Antibody variants against Mini-ribonuclease 3

The target is Mini-ribonuclease 3 from Synechococcales: MLLPKGCQPGPAQLAWLGDAVWELHQRRGLVAHEGTIQELHKRAVALVRAEAQSEALAKLEPLLNAEELDWVRRGRNACGRGPRRGDPSVYGRASGFETMVGWLYLNQPERLQQLFHQLDLG

The starting antibody Fv, numbered sequentially along each chain: VH: QVQLQQSGPRLVRPSQTLSLTCAISGDSISKNANTLSWIRQSPSRGLEWLGRTVILKHSENEYAVSVKSRITVNPDTSRNQFTLQLNSVTPEDTALYYCARATLLSDGGIKFYWGQGTLVTVSS VL: QSALTQPASVSGSPGQSITISCTGTSSDIGGSDFITWYQQHPDKAPKVLLYYVNRRPSGVSSRFSGSKSGNTASLTISGLQAEDQADYHCSSGSSSTSLVFGGGTKLTVL

Structure prediction before any mutation:
């Protein structure tokens, strides 16, 4: 999905979208699992929190191309200090991951699915 | 034990094509996501990344801007190897050439491997 | 001219801790977490010590640790040993070339 020039979202909007895209992916993986909806929600929360996103980004590092590295950097740079609790570097890494995911969702959805597939395999 | 074994000529004349092969033993490059890279080292420029191929469903290549017009990196999963071709070499391409592999492990870690290095001299 | 700046040499005595710096731009260091450290003994290929700023591959001693602040990444070697005498390189993932390297640092163990 491509947007017209001059309407391209910035890193903050992309991270906001990427957060939802990542959560949808995780919930799709959980939907057939046994448990109450409350238990499934707790599992989803653990998979979408900043630490888990930072871990996902670390796993993908050798596979990312220059454009994807750039969007991760832009997302990290647009991230403020984040919450006072927690490690600021983890929050920045998670914001970079979400920015890349949001950008790929809009511009290269097949590429995004390839990367998600690699994360699901291992 | 996984090993990367390099082969190819050690002397190449200017304007010719430098061709190096990196053969991987002890593991298949088609089983996991892999990034297969060529890196060179010289006293004047230190370590330089030249390019890579990423093996997923399709291979994707990426090359350093300084060599992009002259370089090709090709995987050959059937022979469990990958190659470097650098066209139109000059003496400035004289360097120690390394192949390298980064593999995603099932536990989420990354394993790194390097070839032994091939010193290539470009001279008349 | 390396894209990333490292000191040409550092030294330390057995048992001490030492730190090697790697400084670059906000594009290469400040905004990137794809920072890798390599150890290279004479006439050997480099070996990855750390990736993603501070992740150790399997088999790398916990004496090696990494950090990043501003536009400077740092490798710290604690409990310095004679076998740590080697060249150390840093690299960063870059949007223009996927990977840029520092000039290297020679560590001497006294």
């Amino acid at each position: 999905m491509l947007l017209p020039k001059g309407c391209q979202p910035g890193p903050a909007q992309l991270a906001w979208l990427g957060d939802a895209v990542w959560e949808l992916h995780q919930r799709r993986g959980l939907v057939a699992h046994e448990g109450t909806i409350q238990e499934l929600h707790k599992r989803a929360v653990a998979l979408v929190r900043a630490e888990a996103q930072s871990e996902a980004l670390a796993k993908l590092e050798p596979l990312l191309n220059a454009e994807e590295l750039d969007w991760v950097r832009r997302g990290r740079n647009a991230c403020g200090r984040g919450p006072r609790r927690g490690d600021p570097s983890v929050y920045g890494r998670a914001s970079g991951f979400e920015t890349m995911v949001g950008w790929l969702y809009l511009n290269q959805p097949e590429r995004l699915q390839q990367l998600f597939h690699q994360l699901d395999l291992g | 034990q996984v090993q990367l074994q390099q082969s190819g000529p050690r002397l190449v004349r200017p304007s010719q094509t430098l061709s190096l092969t990196c053969a991987i033993s002890g593991d298949s490059i088609s089983k996991n996501a892999n990034t297969l890279s060529w890196i060179r080292q010289s006293p004047s420029r230190g370590l330089e990344w030249l390019g890579r191929t990423v093996i997923l469903k399709h291979s994707e290549n990426e090359y350093a801007v300084s060599v992009k017009s002259r370089i090709t990196v090709n995987p050959d999963t059937s022979r469990n190897q990958f190659t470097l071709q650098l066209n139109s070499v000059t003496p400035e391409d004289t360097a120690l050439y390394y192949c390298a592999r980064a593999t995603l492990l099932s536990d989420g870690g990354i394993k790194f491997y390097w070839g032994q290095g091939t010193l290539v001299t470009v001279s008349s | 001219q390396s894209a990333l700046t490292q000191p040409a040499s550092v030294s330390g005595s057995p048992g001490q801790s030492i730190t090697i710096s790697c400084t670059g731009t906000s594009s290469d260091i400040g905004g990137s977490d794809f920072i890798t450290w390599y150890q290279q003994h004479p006439d050997k290929a480099p070996k990855v010590l750390l990736y993603y700023v501070n992740r150790r591959p399997s088999g790398v001693s916990s004496r090696f640790s990494g950090s990043k602040s501003g536009n400077t990444a740092s490798l710290t070697i604690s409990g310095l040993q004679a076998e740590d005498q080697a060249d150390y390189h840093c690299s960063s993932g870059s949007s223009s070339t996927s990977l840029v390297f520092g000039g290297g640092t020679k560590l001497t163990v006294l």

Every structure and effect on binding described here is computed by a predictive model, not measured.

1. The first candidate has tyrosine in place of heavy-chain Ile110, which rests against target Pro62. Is its predicted binding better than, worse than or the same as the starting design's? Result: Better, and it becomes the current lead. Tyrosine keeps the Pro62 contact, packs against target Lys59 and hydrogen-bonds to that residue's backbone. Its longer reach and hydroxyl probably explain the gain.

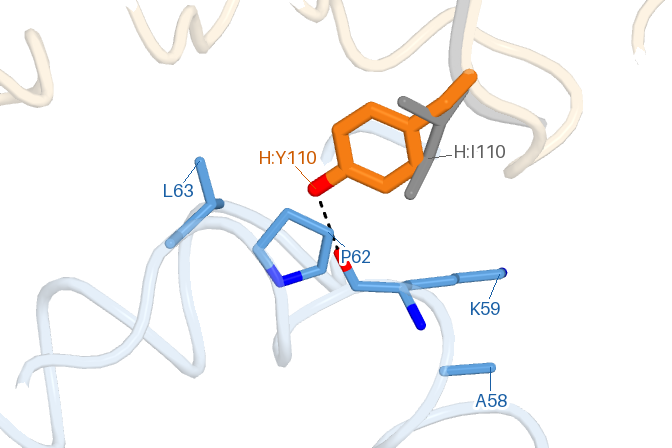
Tyrosine in place of heavy-chain Ile110 near target Lys59 and Pro62, with the old side chain gray, the new one orange and target residues blue. Dashes in these pictures mark polar contacts in a single prediction; the text counts only contacts that most of the models share.

2. Light-chain Asp33 forms salt bridges with target Arg76 and Arg93. Does threonine in its place give better predicted affinity than the current lead has? Result: No, far poorer. The model cannot place this candidate confidently. Threonine is uncharged, so the likely cost is leaving two arginines without their acidic partner.

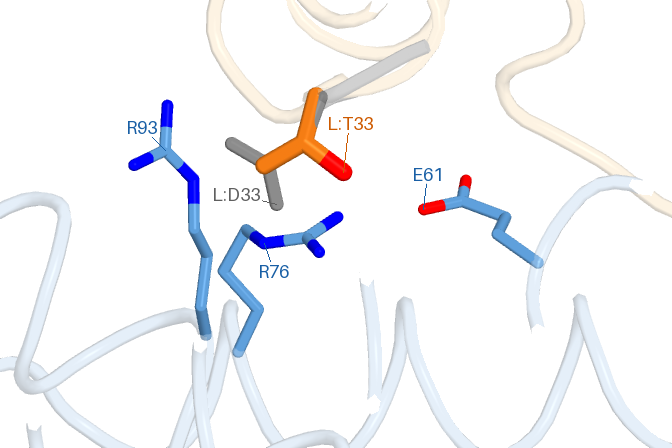
Threonine in place of light-chain Asp33, overlaid on the earlier pose beside target Glu61, Arg76 and Arg93.

3. Heavy-chain His58 only grazes target Gln114. Is glycine in its place predicted to improve on the current lead? Result: Yes, greatly, and the change is kept. The Gly58 backbone hydrogen-bonds to target Asn65. Target Arg111 trades its salt bridge with heavy-chain Glu60 for hydrogen bonds with heavy-chain Ser59 and the backbone of heavy-chain Lys57. Glycine's flexibility may let the loop settle into this arrangement.

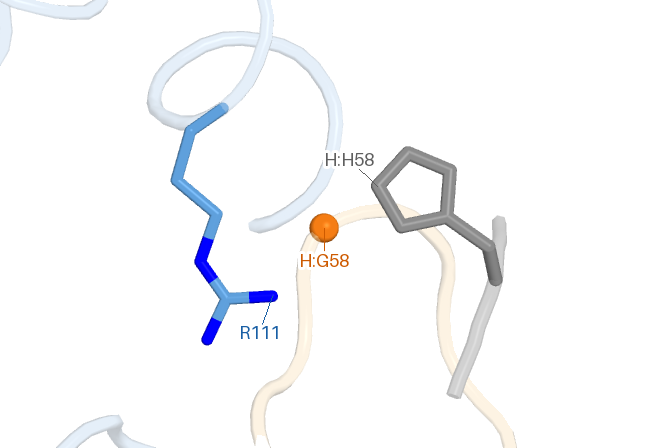
Glycine in place of heavy-chain His58 near target Arg111, with the old binder overlaid on the new pose.

4. This candidate has histidine in place of heavy-chain Ala33, methionine in place of heavy-chain Arg52 and valine in place of light-chain Asp33. On the target, the old residues respectively touch Leu63, hydrogen-bond to the Leu64 backbone and pair with Arg76 and Arg93. Is it expected to be a better binder than the current lead? Result: No, a far poorer one, with no reliable pose. Losing the aspartate's charge may be enough, as candidate 2 suggests, but the other changes could contribute.

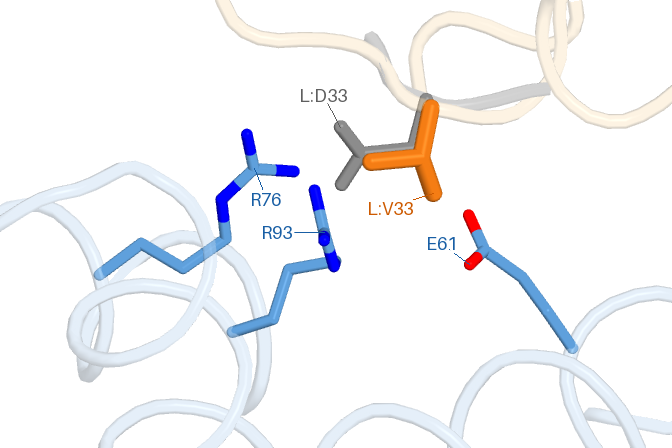
Valine in place of light-chain Asp33, overlaid on the earlier pose beside target Glu61, Arg76 and Arg93.

5. Heavy-chain Glu60 lies against target Asn65 and hydrogen-bonds to it through its own backbone. With arginine in place of Glu60, is predicted binding better, worse or the same? Result: Far worse than the current lead. Arginine scarcely reaches Asn65, and heavy-chain Lys57, Gly58 and Ser59 lose their hydrogen bonds to the target. A positive charge near target Arg111 plausibly pushes the loop away.

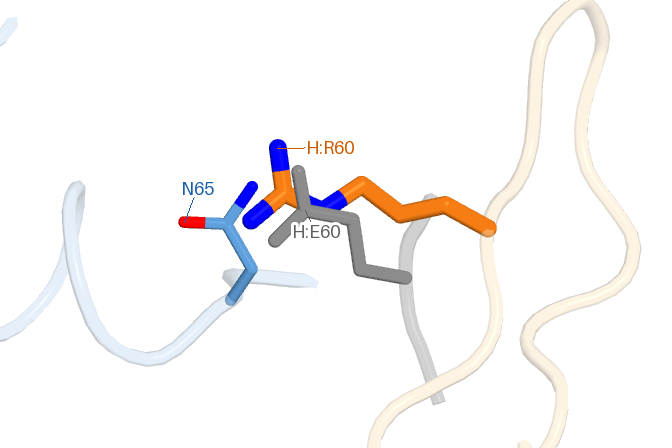
Arginine in place of heavy-chain Glu60, beside target Asn65.

6. Next come valine in place of heavy-chain Leu56, threonine in place of heavy-chain Lys57 and tyrosine in place of light-chain Arg55. On the target, the leucine touches Leu63 and Gln118, the lysine contacts Arg111 and Gln114, and the arginine pairs with Glu55. Does modelled affinity exceed the current lead's? Result: No, it is far poorer. Valine and threonine preserve the packing, but the loop's hydrogen bonds to target Arg111 disappear. Tyrosine hydrogen-bonds to target Glu55 without a salt bridge. Either loss could matter.

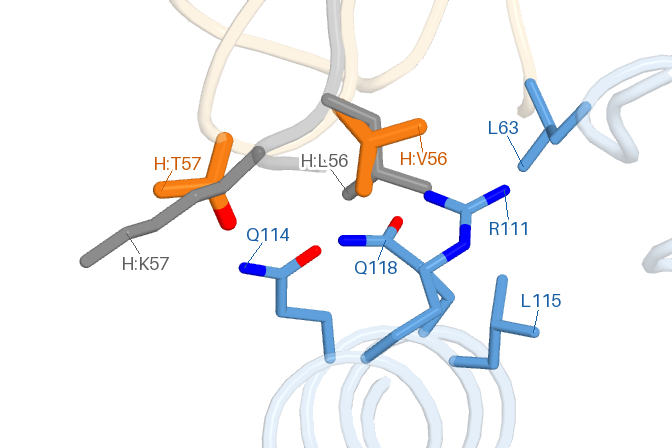
Valine and threonine in place of heavy-chain Leu56 and Lys57, near target Leu63, Arg111, Gln114 and Gln118.

7. Consider methionine in place of heavy-chain Gly58, with phenylalanine in place of both light-chain Tyr52 and Ser95. The glycine bonds to target Asn65, the tyrosine bonds to target Glu61 and touches Ala58 and Arg93, and the serine skims target Leu69 and Arg73. Is this a predicted improvement on the current lead? Result: No, a large step backward. No dependable pose emerges, so contacts cannot explain it. Losing glycine's flexibility or tyrosine's hydroxyl might contribute.

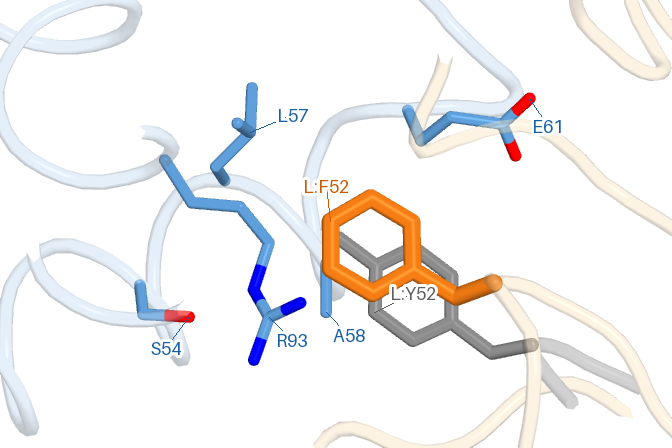
Phenylalanine in place of light-chain Tyr52, near target Ala58, Glu61 and Arg93.

8. This candidate has valine in place of heavy-chain Thr35, methionine in place of light-chain Phe34 and leucine in place of light-chain Ser96. The threonine hydrogen-bonds to the backbone of target Pro62, the phenylalanine rests on that proline, and the serine brushes target Ala66 and Leu69. Is it a better predicted binder than the current lead? Result: Yes, and all three changes carry forward. Methionine packs against target Glu61 and Pro62, valine and leucine make only glancing contacts, and light-chain Ser95 settles against target Leu69. The fit may be closer, but no single change can be credited.

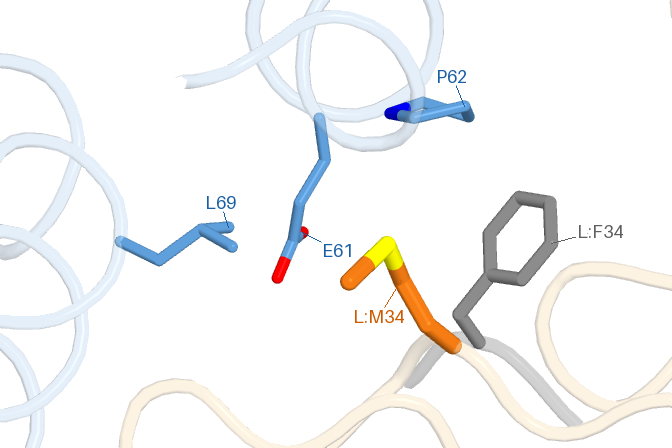
Methionine in place of light-chain Phe34, near target Glu61, Pro62 and Leu69.

9. Heavy-chain Val54 sits against target Leu63. With tyrosine in its place, is computed binding better, worse or the same? Result: Far worse than the current lead. Tyrosine still touches Leu63, but heavy-chain Arg52 loses its hydrogen bond to target Pro62, and heavy-chain Gly58 and Glu60 lose theirs to target Asn65. The bulky ring probably displaces the loop.

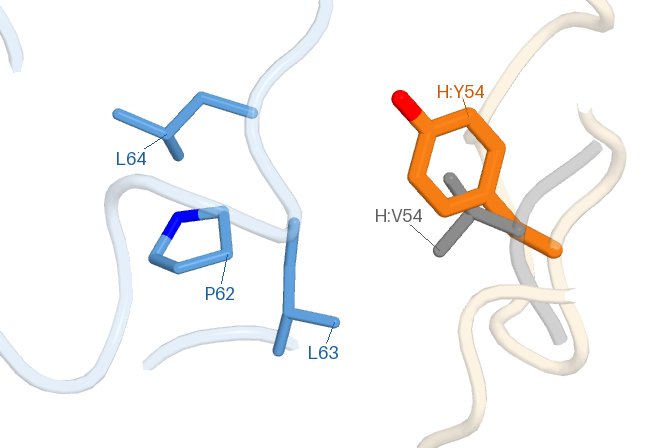
Tyrosine in place of heavy-chain Val54, near target Pro62, Leu63 and Leu64.

10. Take tyrosine in place of heavy-chain Gly58, leucine in place of light-chain Tyr52 and tryptophan in place of light-chain Ser95. The old residues hydrogen-bond to target Asn65, Glu61 and Arg73, respectively. Is predicted affinity better than the current lead's? Result: No, far poorer. All three bonds vanish, as do the heavy-chain hydrogen bonds to target Arg111. Leucine still packs against target Ala58 and Glu61, while the new aromatics hardly engage. This may partly reflect undoing candidate 3, though the changes are not separated.

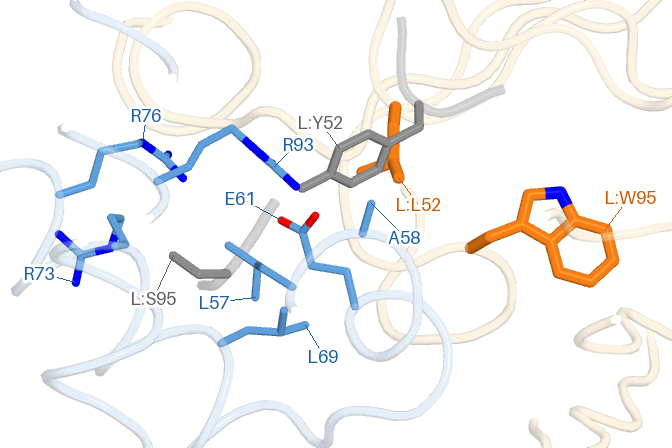
Leucine and tryptophan in place of light-chain Tyr52 and Ser95, near target Ala58, Glu61, Leu69 and Arg73.

11. Light-chain Met34 lies against target Glu61 and Pro62. Is restoring phenylalanine in its place a predicted improvement? Result: No, roughly equal, so the current lead stays. Phenylalanine covers the same two residues, suggesting that either hydrophobic side chain serves and that candidate 8 owes its gain to one or both of its other changes.

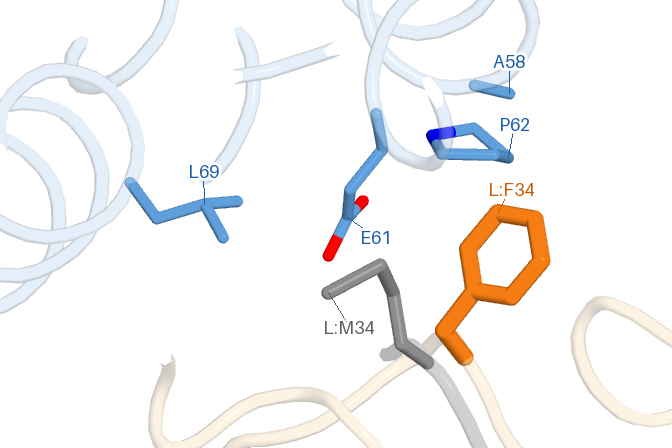
Phenylalanine in place of light-chain Met34, near target Glu61 and Pro62.

12. Light-chain Ser32 makes faint contact with target Arg76. Is the version with asparagine in its place expected to be the better binder? Result: No, it is on par with the current lead, which stays. Asparagine merely brushes target Glu61 and Arg76, probably too lightly to matter.

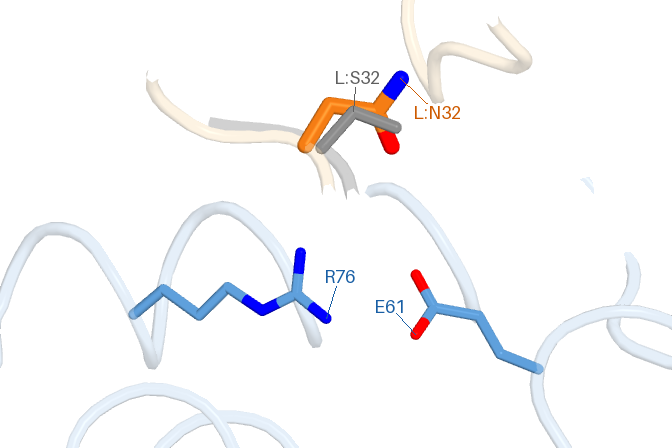
Asparagine in place of light-chain Ser32, near target Glu61 and Arg76.

13. Light-chain Asp33 bridges target Arg76 and Arg93 while lying near the similarly charged target Glu61. With glutamate in place of Asp33, is predicted binding better, worse or the same? Result: About the same, and the current lead stands. Glutamate keeps the Arg93 salt bridge but loses both the Arg76 bridge and the close approach to Glu61. These effects may cancel, and comparison with threonine suggests that negative charge matters more than exact length.

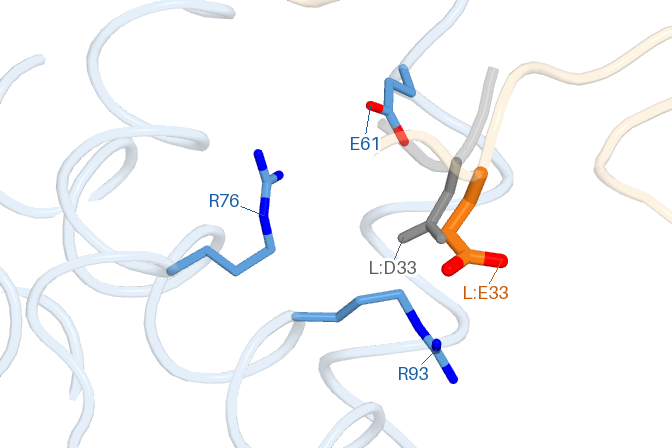
Glutamate in place of light-chain Asp33, near target Glu61, Arg76 and Arg93.

14. This candidate has leucine in place of heavy-chain Tyr110, and tyrosine in place of both light-chain Ser95 and Leu96. On the target, the old residues respectively contact Lys59 and Pro62, engage Leu69 and Arg73, and graze Asp70 and Arg73. Does it have better modelled affinity than the current lead? Result: No, poorer. The new tyrosines add packing and hydrogen-bond to target Arg76 and Arg73, while leucine keeps Pro62 but loses Lys59. Given candidate 1, that loss may outweigh the additions.

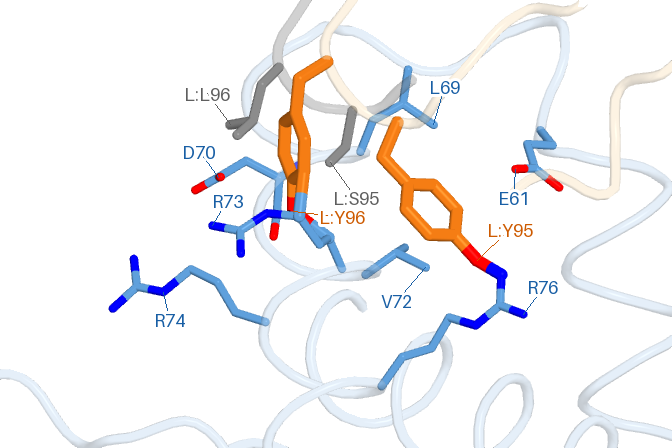
Tyrosines in place of light-chain Ser95 and Leu96, near target Leu69, Asp70, Arg73 and Arg76.

15. The backbone of light-chain Gly31 hydrogen-bonds to target Arg76. Is threonine in place of Gly31 predicted to improve on the current lead? Result: No, roughly equal, and it is not kept. The bond survives, presumably because it needs no particular side chain.

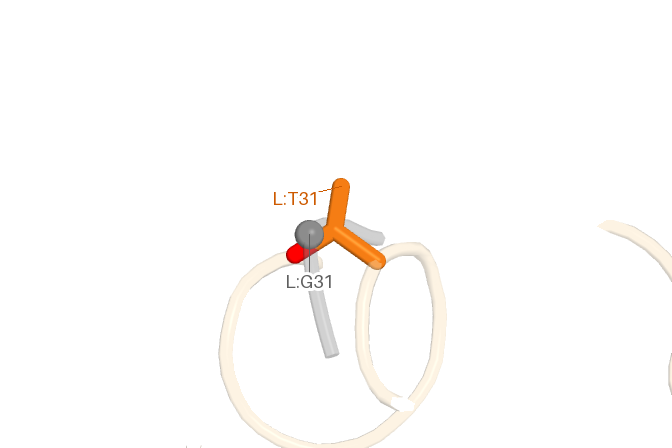
Threonine in place of light-chain Gly31, with no target residue near enough to draw.

16. Here the light chain has serine in place of Gly31, methionine in place of Ser95 and isoleucine in place of Leu96. The old residues respectively bond to target Arg76, engage target Leu69 and Arg73, and skim target Asp70 and Arg73. Is this a better predicted binder than the current lead? Result: No, they are on par, and the lead is unchanged. The Arg76 bond persists, methionine finds no stable contact, and isoleucine packs against target Leu69 and Asp70, perhaps compensating.

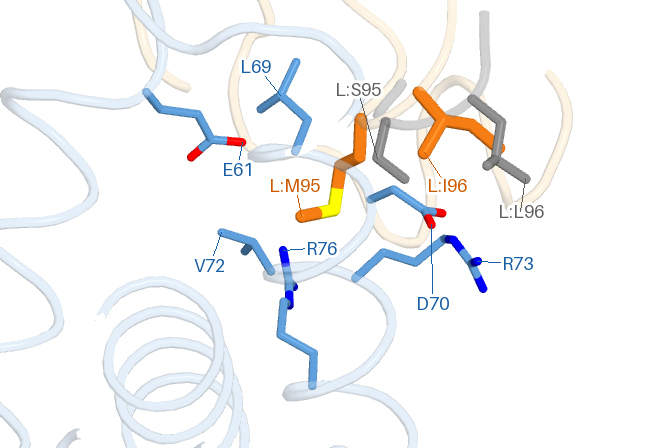
Methionine and isoleucine in place of light-chain Ser95 and Leu96, near target Leu69, Asp70 and Arg73.

The best design overall is candidate 8, predicted to bind far better than the start and modelled with a confident interface. It carries heavy-chain Val35, Gly58 and Tyr110 with light-chain Met34 and Leu96.

Its sequence: VH: QVQLQQSGPRLVRPSQTLSLTCAISGDSISKNANVLSWIRQSPSRGLEWLGRTVILKGSENEYAVSVKSRITVNPDTSRNQFTLQLNSVTPEDTALYYCARATLLSDGGYKFYWGQGTLVTVSS VL: QSALTQPASVSGSPGQSITISCTGTSSDIGGSDMITWYQQHPDKAPKVLLYYVNRRPSGVSSRFSGSKSGNTASLTISGLQAEDQADYHCSSGSSLTSLVFGGGTKLTVL

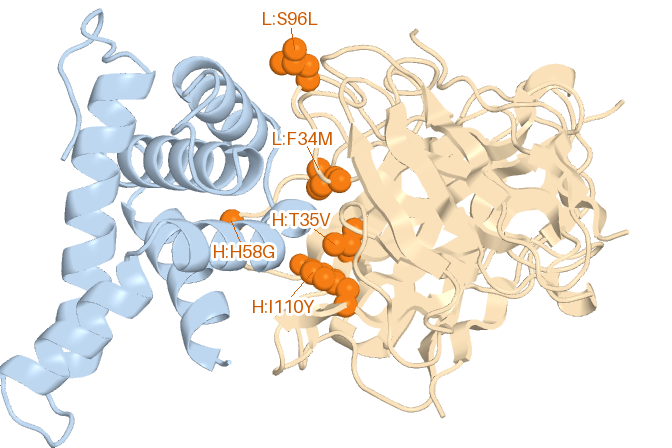
The final complex, with the target pale blue, the binder pale orange and side chains that differ from the start as orange spheres.

Against this target, the predictions favor tyrosine at heavy-chain position 110, covering target Pro62 and reaching the Lys59 backbone. They favor glycine at heavy-chain 58, within a loop that hydrogen-bonds to target Asn65 and Arg111, and a compact side chain such as valine at heavy-chain 54 against target Leu63. Light-chain 33 appears to need an acid facing target Arg93, while light-chain 34 accepts methionine or phenylalanine. Heavy-chain Arg52 and light-chain Tyr52 and Arg55 supply polar contacts that seem worth keeping, though none is tested alone.

Light-chain positions 31, 32, 95 and 96 tolerate some variation. The predictions argue against removing the charge at light-chain 33, reversing it at heavy-chain 60, adding bulk at heavy-chain 54 or 58, and giving up heavy-chain Tyr110 for extra contacts elsewhere.